# Fitting an antibody to a cytochrome c oxidase subunit

How does a binder grip a surface where acidic and basic side chains lie among small hydrophobic patches and exposed loop backbone? Covering a polar group costs it water, so the binder must offer something in return. A site on a cytochrome c oxidase subunit from an amniote poses this problem for an antibody Fv.

Target sequence: ITMSEDIKSKIKNYRTAPFDSRFPNQNQTRNCWQNYLDFHRCEKAMIAKEGDVSVCEWYRRVYKSLCPLSWVSAWDDRRAEGTFPGKI

Starting antibody: VH: QVQLVQSGAEVKKPGSSVKVSCKASGGYFRNSYIHWVRQAPGQGLEWMGIIIVYYGTTYYNQRFKGRVTITADESTSTAYMELSSLRSEDTAVYYCARIYSYGGGIILNDVWGQGTLVTVSS VL: DIVMTQTPLSLSVTPGQPASISCRSSQSLLDSYGNTNLHWYLQKPGQSPQLLIYEVSNRASGVPDRFSGSGSGTDFTLKISRVEAEDVGVYYCMQQLGYIITFGQGTKLEIK

Predicted starting complex, target first:
């Protein structure tokens, strides 16, 4: 799957979350986390092949739109410290 | 491939500032993680800080926080390290290095500049 | 801050004999992927540092197989099975668990 086709697939599969009154934003939360991961995975791949990281920008725009700033800041700090729990 | 060329040696007086440049060629500069490392004569390597060029985000060794400023200019593919309030103990060779670092990351494609001697003397 | 401690700080070796350098970190260098972020660099006289061993035991490209690394947790060792004249220089262990890098003090290897 190319980066363009992966982005198109993400858009096509986007849908509203199943309702859960305890966690009304679970679908957006899952999408936030997944796009954060996808951006950093894409970045790693581009750096490894000396490619242009700007092809990953869609994932970054999506997670910046969906994720609370405090979550992104915490995740960024954990990556900087080497304690980030996500698989990149 | 990627090469890093640093500015020339400098002689500075105590209390002044120095700004060392690190020009990258090859690769995509915006992908760069640029570290600055110094080495006083006869001493070991001391990490000073990093800039992540794409975001402009910096992290500094707390020993230098307040005196060191790391910047990057994408239009010239150049990173800079400025050290202020210089003391004789700041006499060292200053290196820039392009080292990719991920949390759980692998050092791949690390490239070091040639080093810049900064001598601080009255 | 992660502190890296090397021993010995200086080592004088007869050509053809083995050499061993220890490195200890103040905390685990194991990441969430199961990789241990401990690396070894060699700085030959008058040169910039160059990568020798990455992730404990993997030799960088072009590094002779007489160099080997081992260890786990917080204790690591670099071994040279038969020291040659070209091996002179200062050896550094380095941690890179995240963006912050810490070097050990360095071990100067000399031929006697």

All structures and binding effects here are computed, not measured. Each mutant is compared with the template, the best design so far. Antibody residues are marked heavy or light, unmarked residues are the target's, and numbering runs sequentially along each chain.

## The heavy chain at the helix from F39 to K44

Heavy Y55 rests against F39. What does heavy Y55R do?

The predicted effect is neutral, and the template stays. The arginine forms a salt bridge with E43 but loses the F39 contact and sits near the positive R79, so gains and costs may cancel.

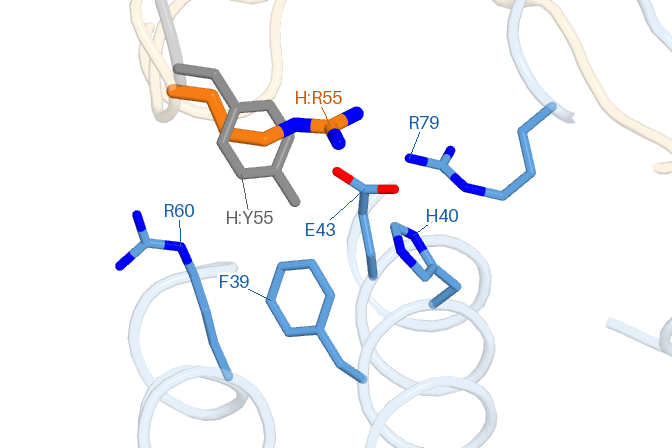
Heavy Y55R near F39, E43 and R79, with the old side chain gray, the new one orange and target residues blue. In every panel, a dashed line is a polar contact in that particular model; the description keeps to bonds found in a majority of the models.

Heavy G105 has no steady target contact. How does heavy Y55R + heavy G105E fare?

The predicted effect is positive, and both substitutions enter the template. Heavy E105 pairs with K44, while heavy R55 reaches both E43 and F39. Since the arginine alone is neutral, the added glutamate and its salt bridge probably make the difference.

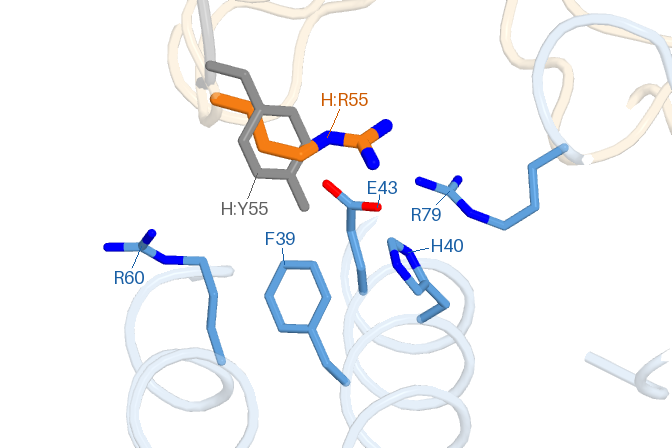
Heavy Y55R in the double mutant, with F39, E43 and R79.

## The target's tail and the patch around A80

Light Y33 lies against K87 and I88 and hydrogen-bonds to the backbone of G86 and I88. What follows from light Y33N?

This mutant becomes the template, with a positive predicted effect. Asparagine keeps the K87 contact and the I88 backbone bond, and light S32 now bonds to the G86 backbone. A smaller polar residue may let the tail settle more comfortably.

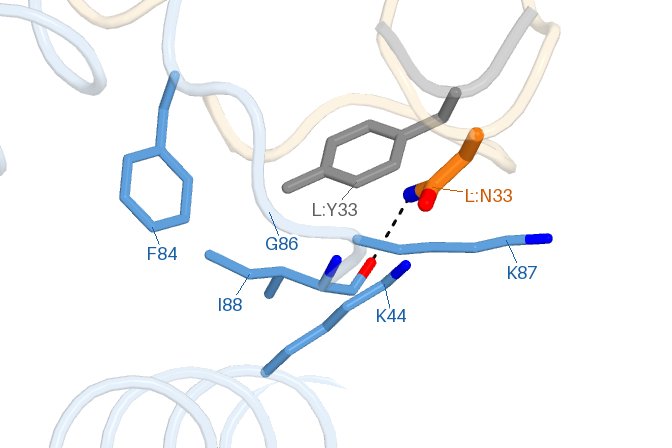
Light Y33N beside G86, K87 and I88.

Heavy Y59 sits against A80. Does heavy Y59H change anything?

The predicted effect is neutral, so tyrosine stays. Histidine only grazes A80, which suggests that this particular contact contributes little.

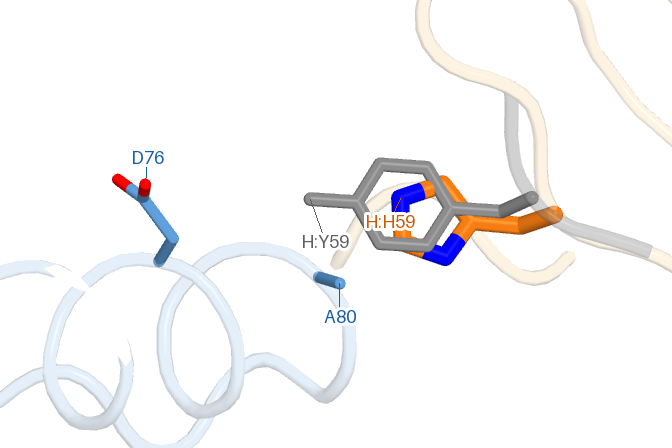
Heavy Y59H with D76 and A80.

Light G98 skims R79 through G82, while light Y99 hydrogen-bonds to R79 and holds A80 through packing and a backbone bond. What about light G98E + light Y99W?

The predicted effect is strongly negative. The complex cannot be modelled reliably, so no contacts explain the result, although crowding by two larger residues is plausible.

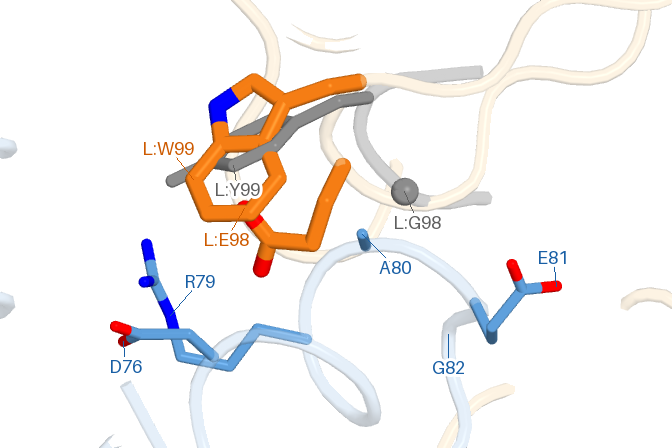
Light G98E + light Y99W near R79, A80, E81 and G82.

How does light Y99N alone fare in place of that tyrosine at R79 and A80?

It has a strongly negative predicted effect. Asparagine preserves the A80 contacts but loses the hydrogen bond to R79, implying that the tyrosine's reach matters.

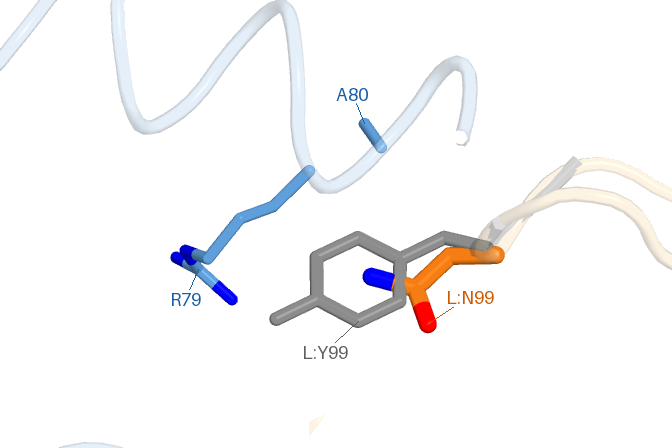
Light Y99N with R79 and A80.

## Heavy CDR1 and light CDR3

Heavy Y33 hydrogen-bonds to E43 and touches I47, and light L97 rests on G82. What comes of heavy Y33E + light L97H?

Together their predicted effect is strongly negative. Light H97 contacts E81 and G82, but heavy E33 finds no steady partner. Placing an acid near E43 may be the problem, though neither substitution is tested alone.

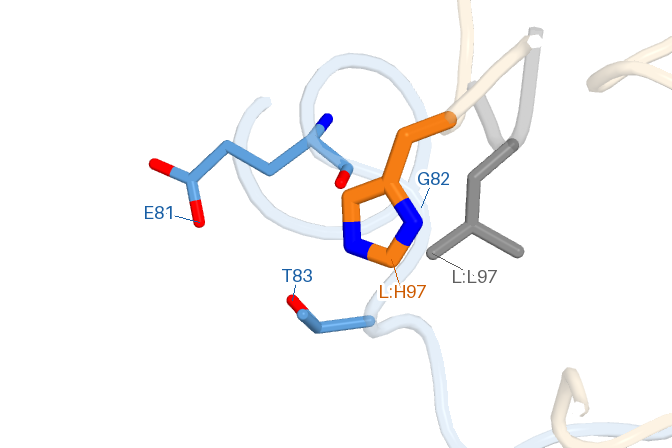
Light L97H beside E81, G82 and T83.

Heavy R30 only brushes D52 and V53, as light G98 does R79 through G82. How does heavy R30Y + light G98K turn out?

The predicted effect is strongly negative, with no reliable arrangement to interpret. Both mutants that replace light G98 behave this way, hinting that the loop needs glycine's size or flexibility, but each carries a second substitution.

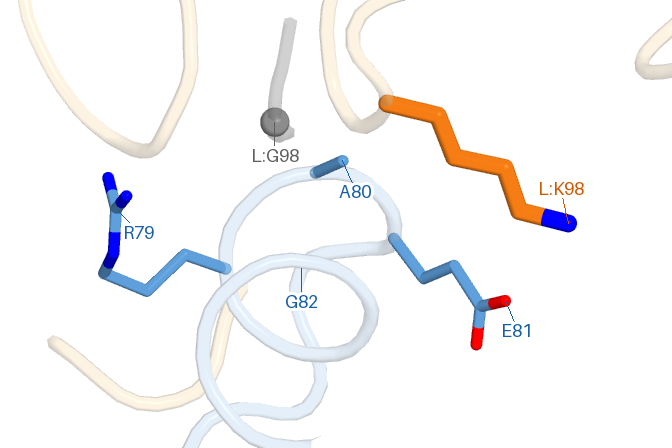
Light G98K near R79, A80, E81 and G82.

Heavy Y28 lies along E50, G51 and D52. What does heavy Y28I bring?

A positive predicted effect makes this the template. Isoleucine keeps G51 and D52 but leaves E50. Elsewhere, light I100 gains a backbone bond to A80 and light N33 loses K87. The compact side chain may suit this loop, though the contacts offer no clear cause.

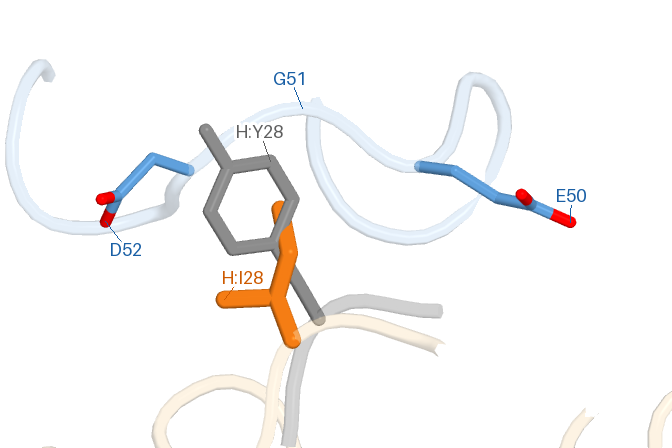
Heavy Y28I with E50, G51 and D52.

## The CDR3 loops and their neighbours

In this template, light Y99 packs against R79 as well as bonding to it, and still holds A80. What does light Y99N do here?

Its predicted effect is negative. Again the A80 contacts survive while those to R79 disappear, the likely source of the cost.

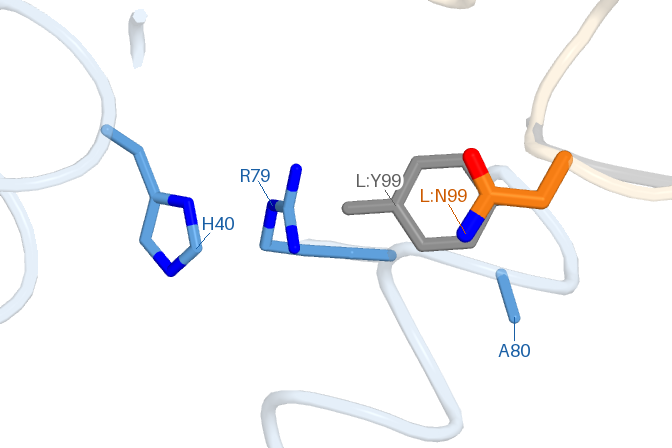
Light Y99N with H40, R79 and A80.

Heavy Y102 nestles among E43, K44, I47 and I88, hydrogen-bonding to E43 and the H40 backbone. How does heavy Y102K compare?

The predicted effect is negative. Lysine makes only glancing contact with K44 and no salt bridge with E43. It probably cannot replace the ring's broad packing, and K44 may repel it.

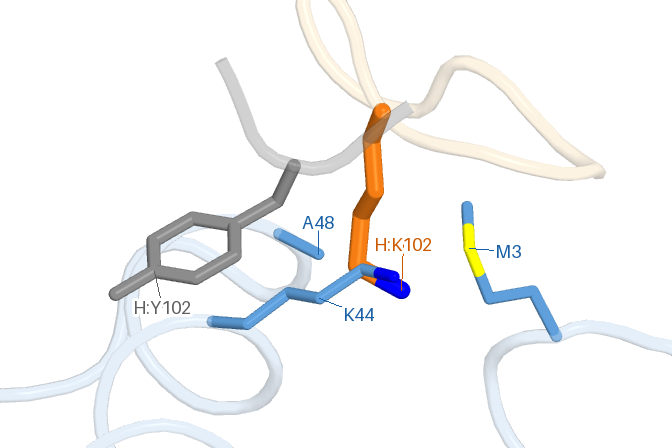
Heavy Y102K near M3, K44 and A48, with the old binder overlaid on the new pose.

What happens when light Y99V puts a small hydrophobic residue where tyrosine meets R79 and A80?

The result is a strongly negative predicted effect. Valine retains A80 but not R79, and light I100 loses its backbone bond. Hydrophobicity alone appears insufficient.

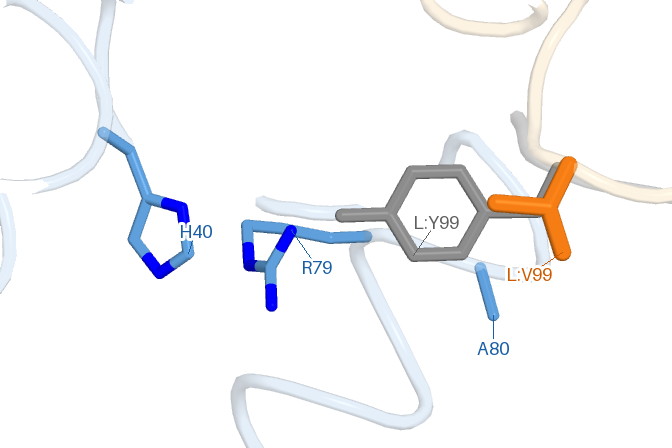
Light Y99V with H40, R79 and A80.

Light S32 hydrogen-bonds to the backbone of F84 and G86, and light L97 touches G82. What about light S32R + light L97Y?

For this pair the predicted effect is strongly negative. Light R32 shifts to P85, and light Y97 adds a bond to the G82 backbone. Losing the serine's close fit may outweigh these gains, but either larger residue could be responsible.

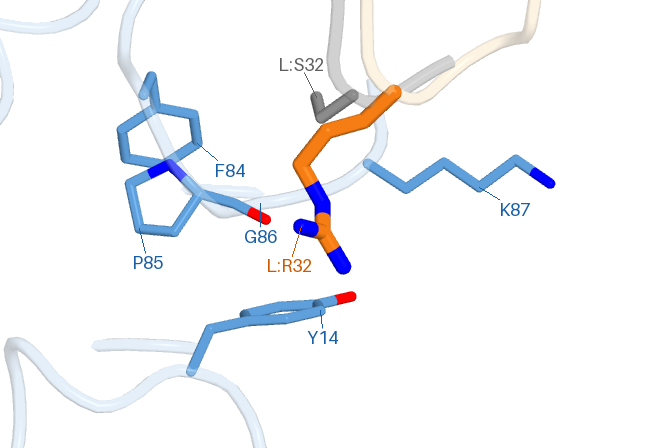
Light S32R beside F84, P85, G86 and K87.

Light Y99 engages R79 and A80, and light I100 shares a backbone bond with A80. How does light Y99I + light I100T fare?

The predicted effect is strongly negative. Light I99 keeps only A80, which light T100 scarcely reaches. Losing R79 fits the pattern at light position 99, although the threonine may contribute.

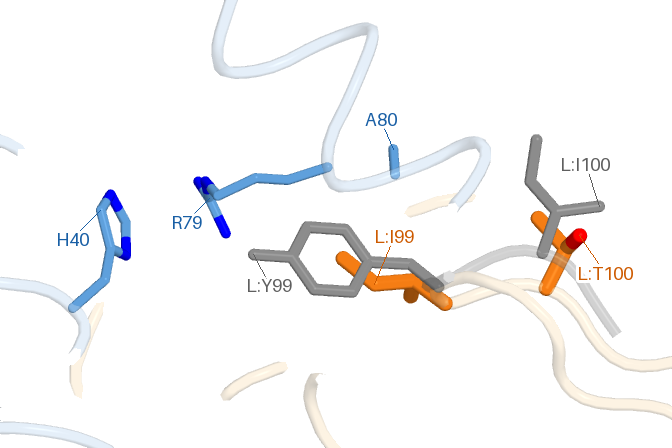
Light Y99I + light I100T near H40, R79 and A80.

## The heavy chain around E43 and V53

Heavy N31 bonds to the backbone of G51 and V53 and touches V53, while heavy Y102 contacts H40, E43, K44, I47 and I88. What follows from heavy N31V + heavy Y102I?

This mutant's predicted effect is strongly negative. Heavy V31 touches E50 and heavy I102 keeps K44 and I47, but the hydrogen bonds at both positions vanish, as does that from heavy Y33 to E43. Their combined loss is a likely cause.

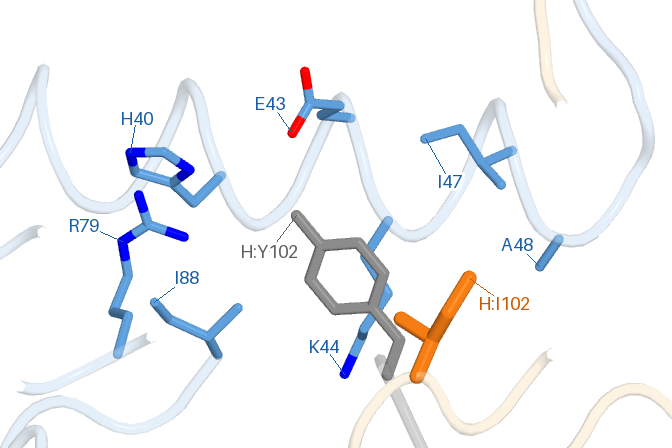
Heavy Y102I among H40, E43, K44, I47 and I88.

Heavy Y33 contacts E43 and I47, and heavy R55 touches F39 and pairs with E43. What does heavy Y33R + heavy R55S do?

Its predicted effect is negative. Heavy R33 takes over the salt bridge to E43 but misses I47, and heavy S55 has no lasting contact. Charge pairing apparently does not compensate for lost packing.

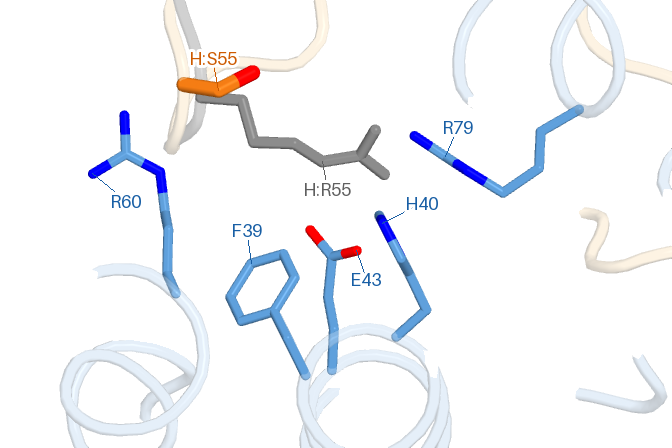
Heavy R55S with F39, E43 and R79.

Heavy Y54 lies against F39, V53 and S54 and hydrogen-bonds to E57, while light I100 bonds to the A80 backbone. How does heavy Y54F + light I100R turn out?

The predicted effect is positive, and both substitutions are kept. Heavy F54 retains its packing and rests against E57, heavy R55 gains a bond from its backbone to R60, and light R100 merely brushes A80. The tyrosine hydroxyl seems dispensable, though neither substitution can take sole credit.

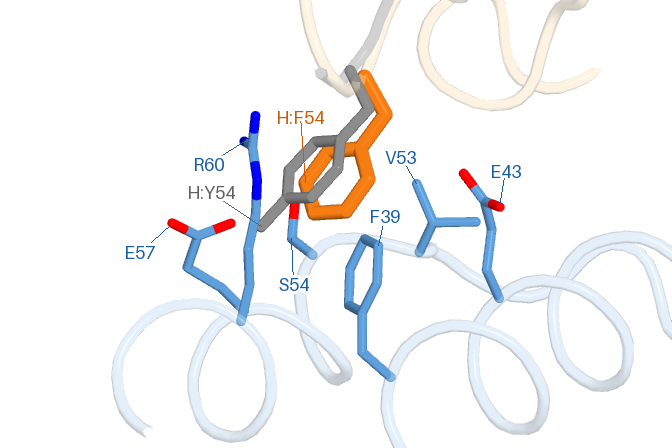
Heavy Y54F among F39, V53, S54 and E57.

## The whole interface

The best design carries heavy Y28I + heavy Y54F + heavy Y55R + heavy G105E + light Y33N + light I100R. Relative to the start, the predicted effect is strongly positive.

Final antibody: VH: QVQLVQSGAEVKKPGSSVKVSCKASGGIFRNSYIHWVRQAPGQGLEWMGIIIVFRGTTYYNQRFKGRVTITADESTSTAYMELSSLRSEDTAVYYCARIYSYGGEIILNDVWGQGTLVTVSS VL: DIVMTQTPLSLSVTPGQPASISCRSSQSLLDSNGNTNLHWYLQKPGQSPQLLIYEVSNRASGVPDRFSGSGSGTDFTLKISRVEAEDVGVYYCMQQLGYRITFGQGTKLEIK

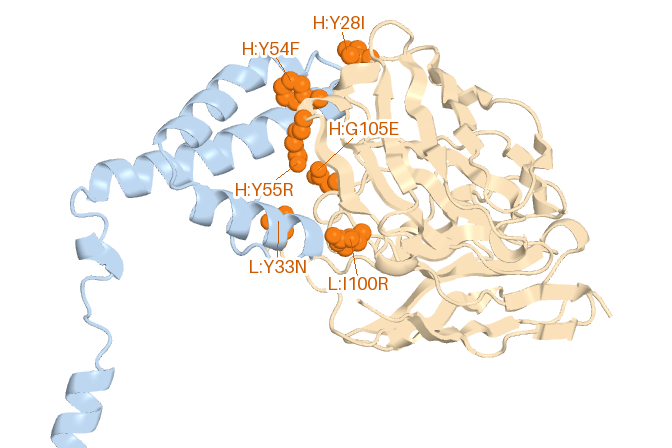
The final complex, with the target pale blue, the binder pale orange and side chains that differ from the start as orange spheres.

Along the helix from F39 to I47, the predictions favor packing combined with polar partners: tyrosines at heavy 33 and 102, and arginine at heavy 55 together with glutamate at heavy 105. Individual contacts are less certain, since the final model lacks the salt bridge from heavy E105 to K44 and shows heavy Y102 touching only K44.

Around G51 and V53, they favor hydrophobic residues at heavy 28 and 54, with heavy N31 bonding to the target's backbone. At the tail, small polar residues at light 32 and 33 serve a similar bonding role. The clearest preference is for tyrosine at light 99, which reaches R79 while holding A80.

The predictions argue against shortening light Y99 or replacing heavy Y102 with lysine. More tentatively, because the evidence comes from double mutants, they discourage large charged residues at light 32 and 98, charges at heavy 33, and trading the hydrogen bonds of heavy 31 and 102 for hydrophobic contact alone.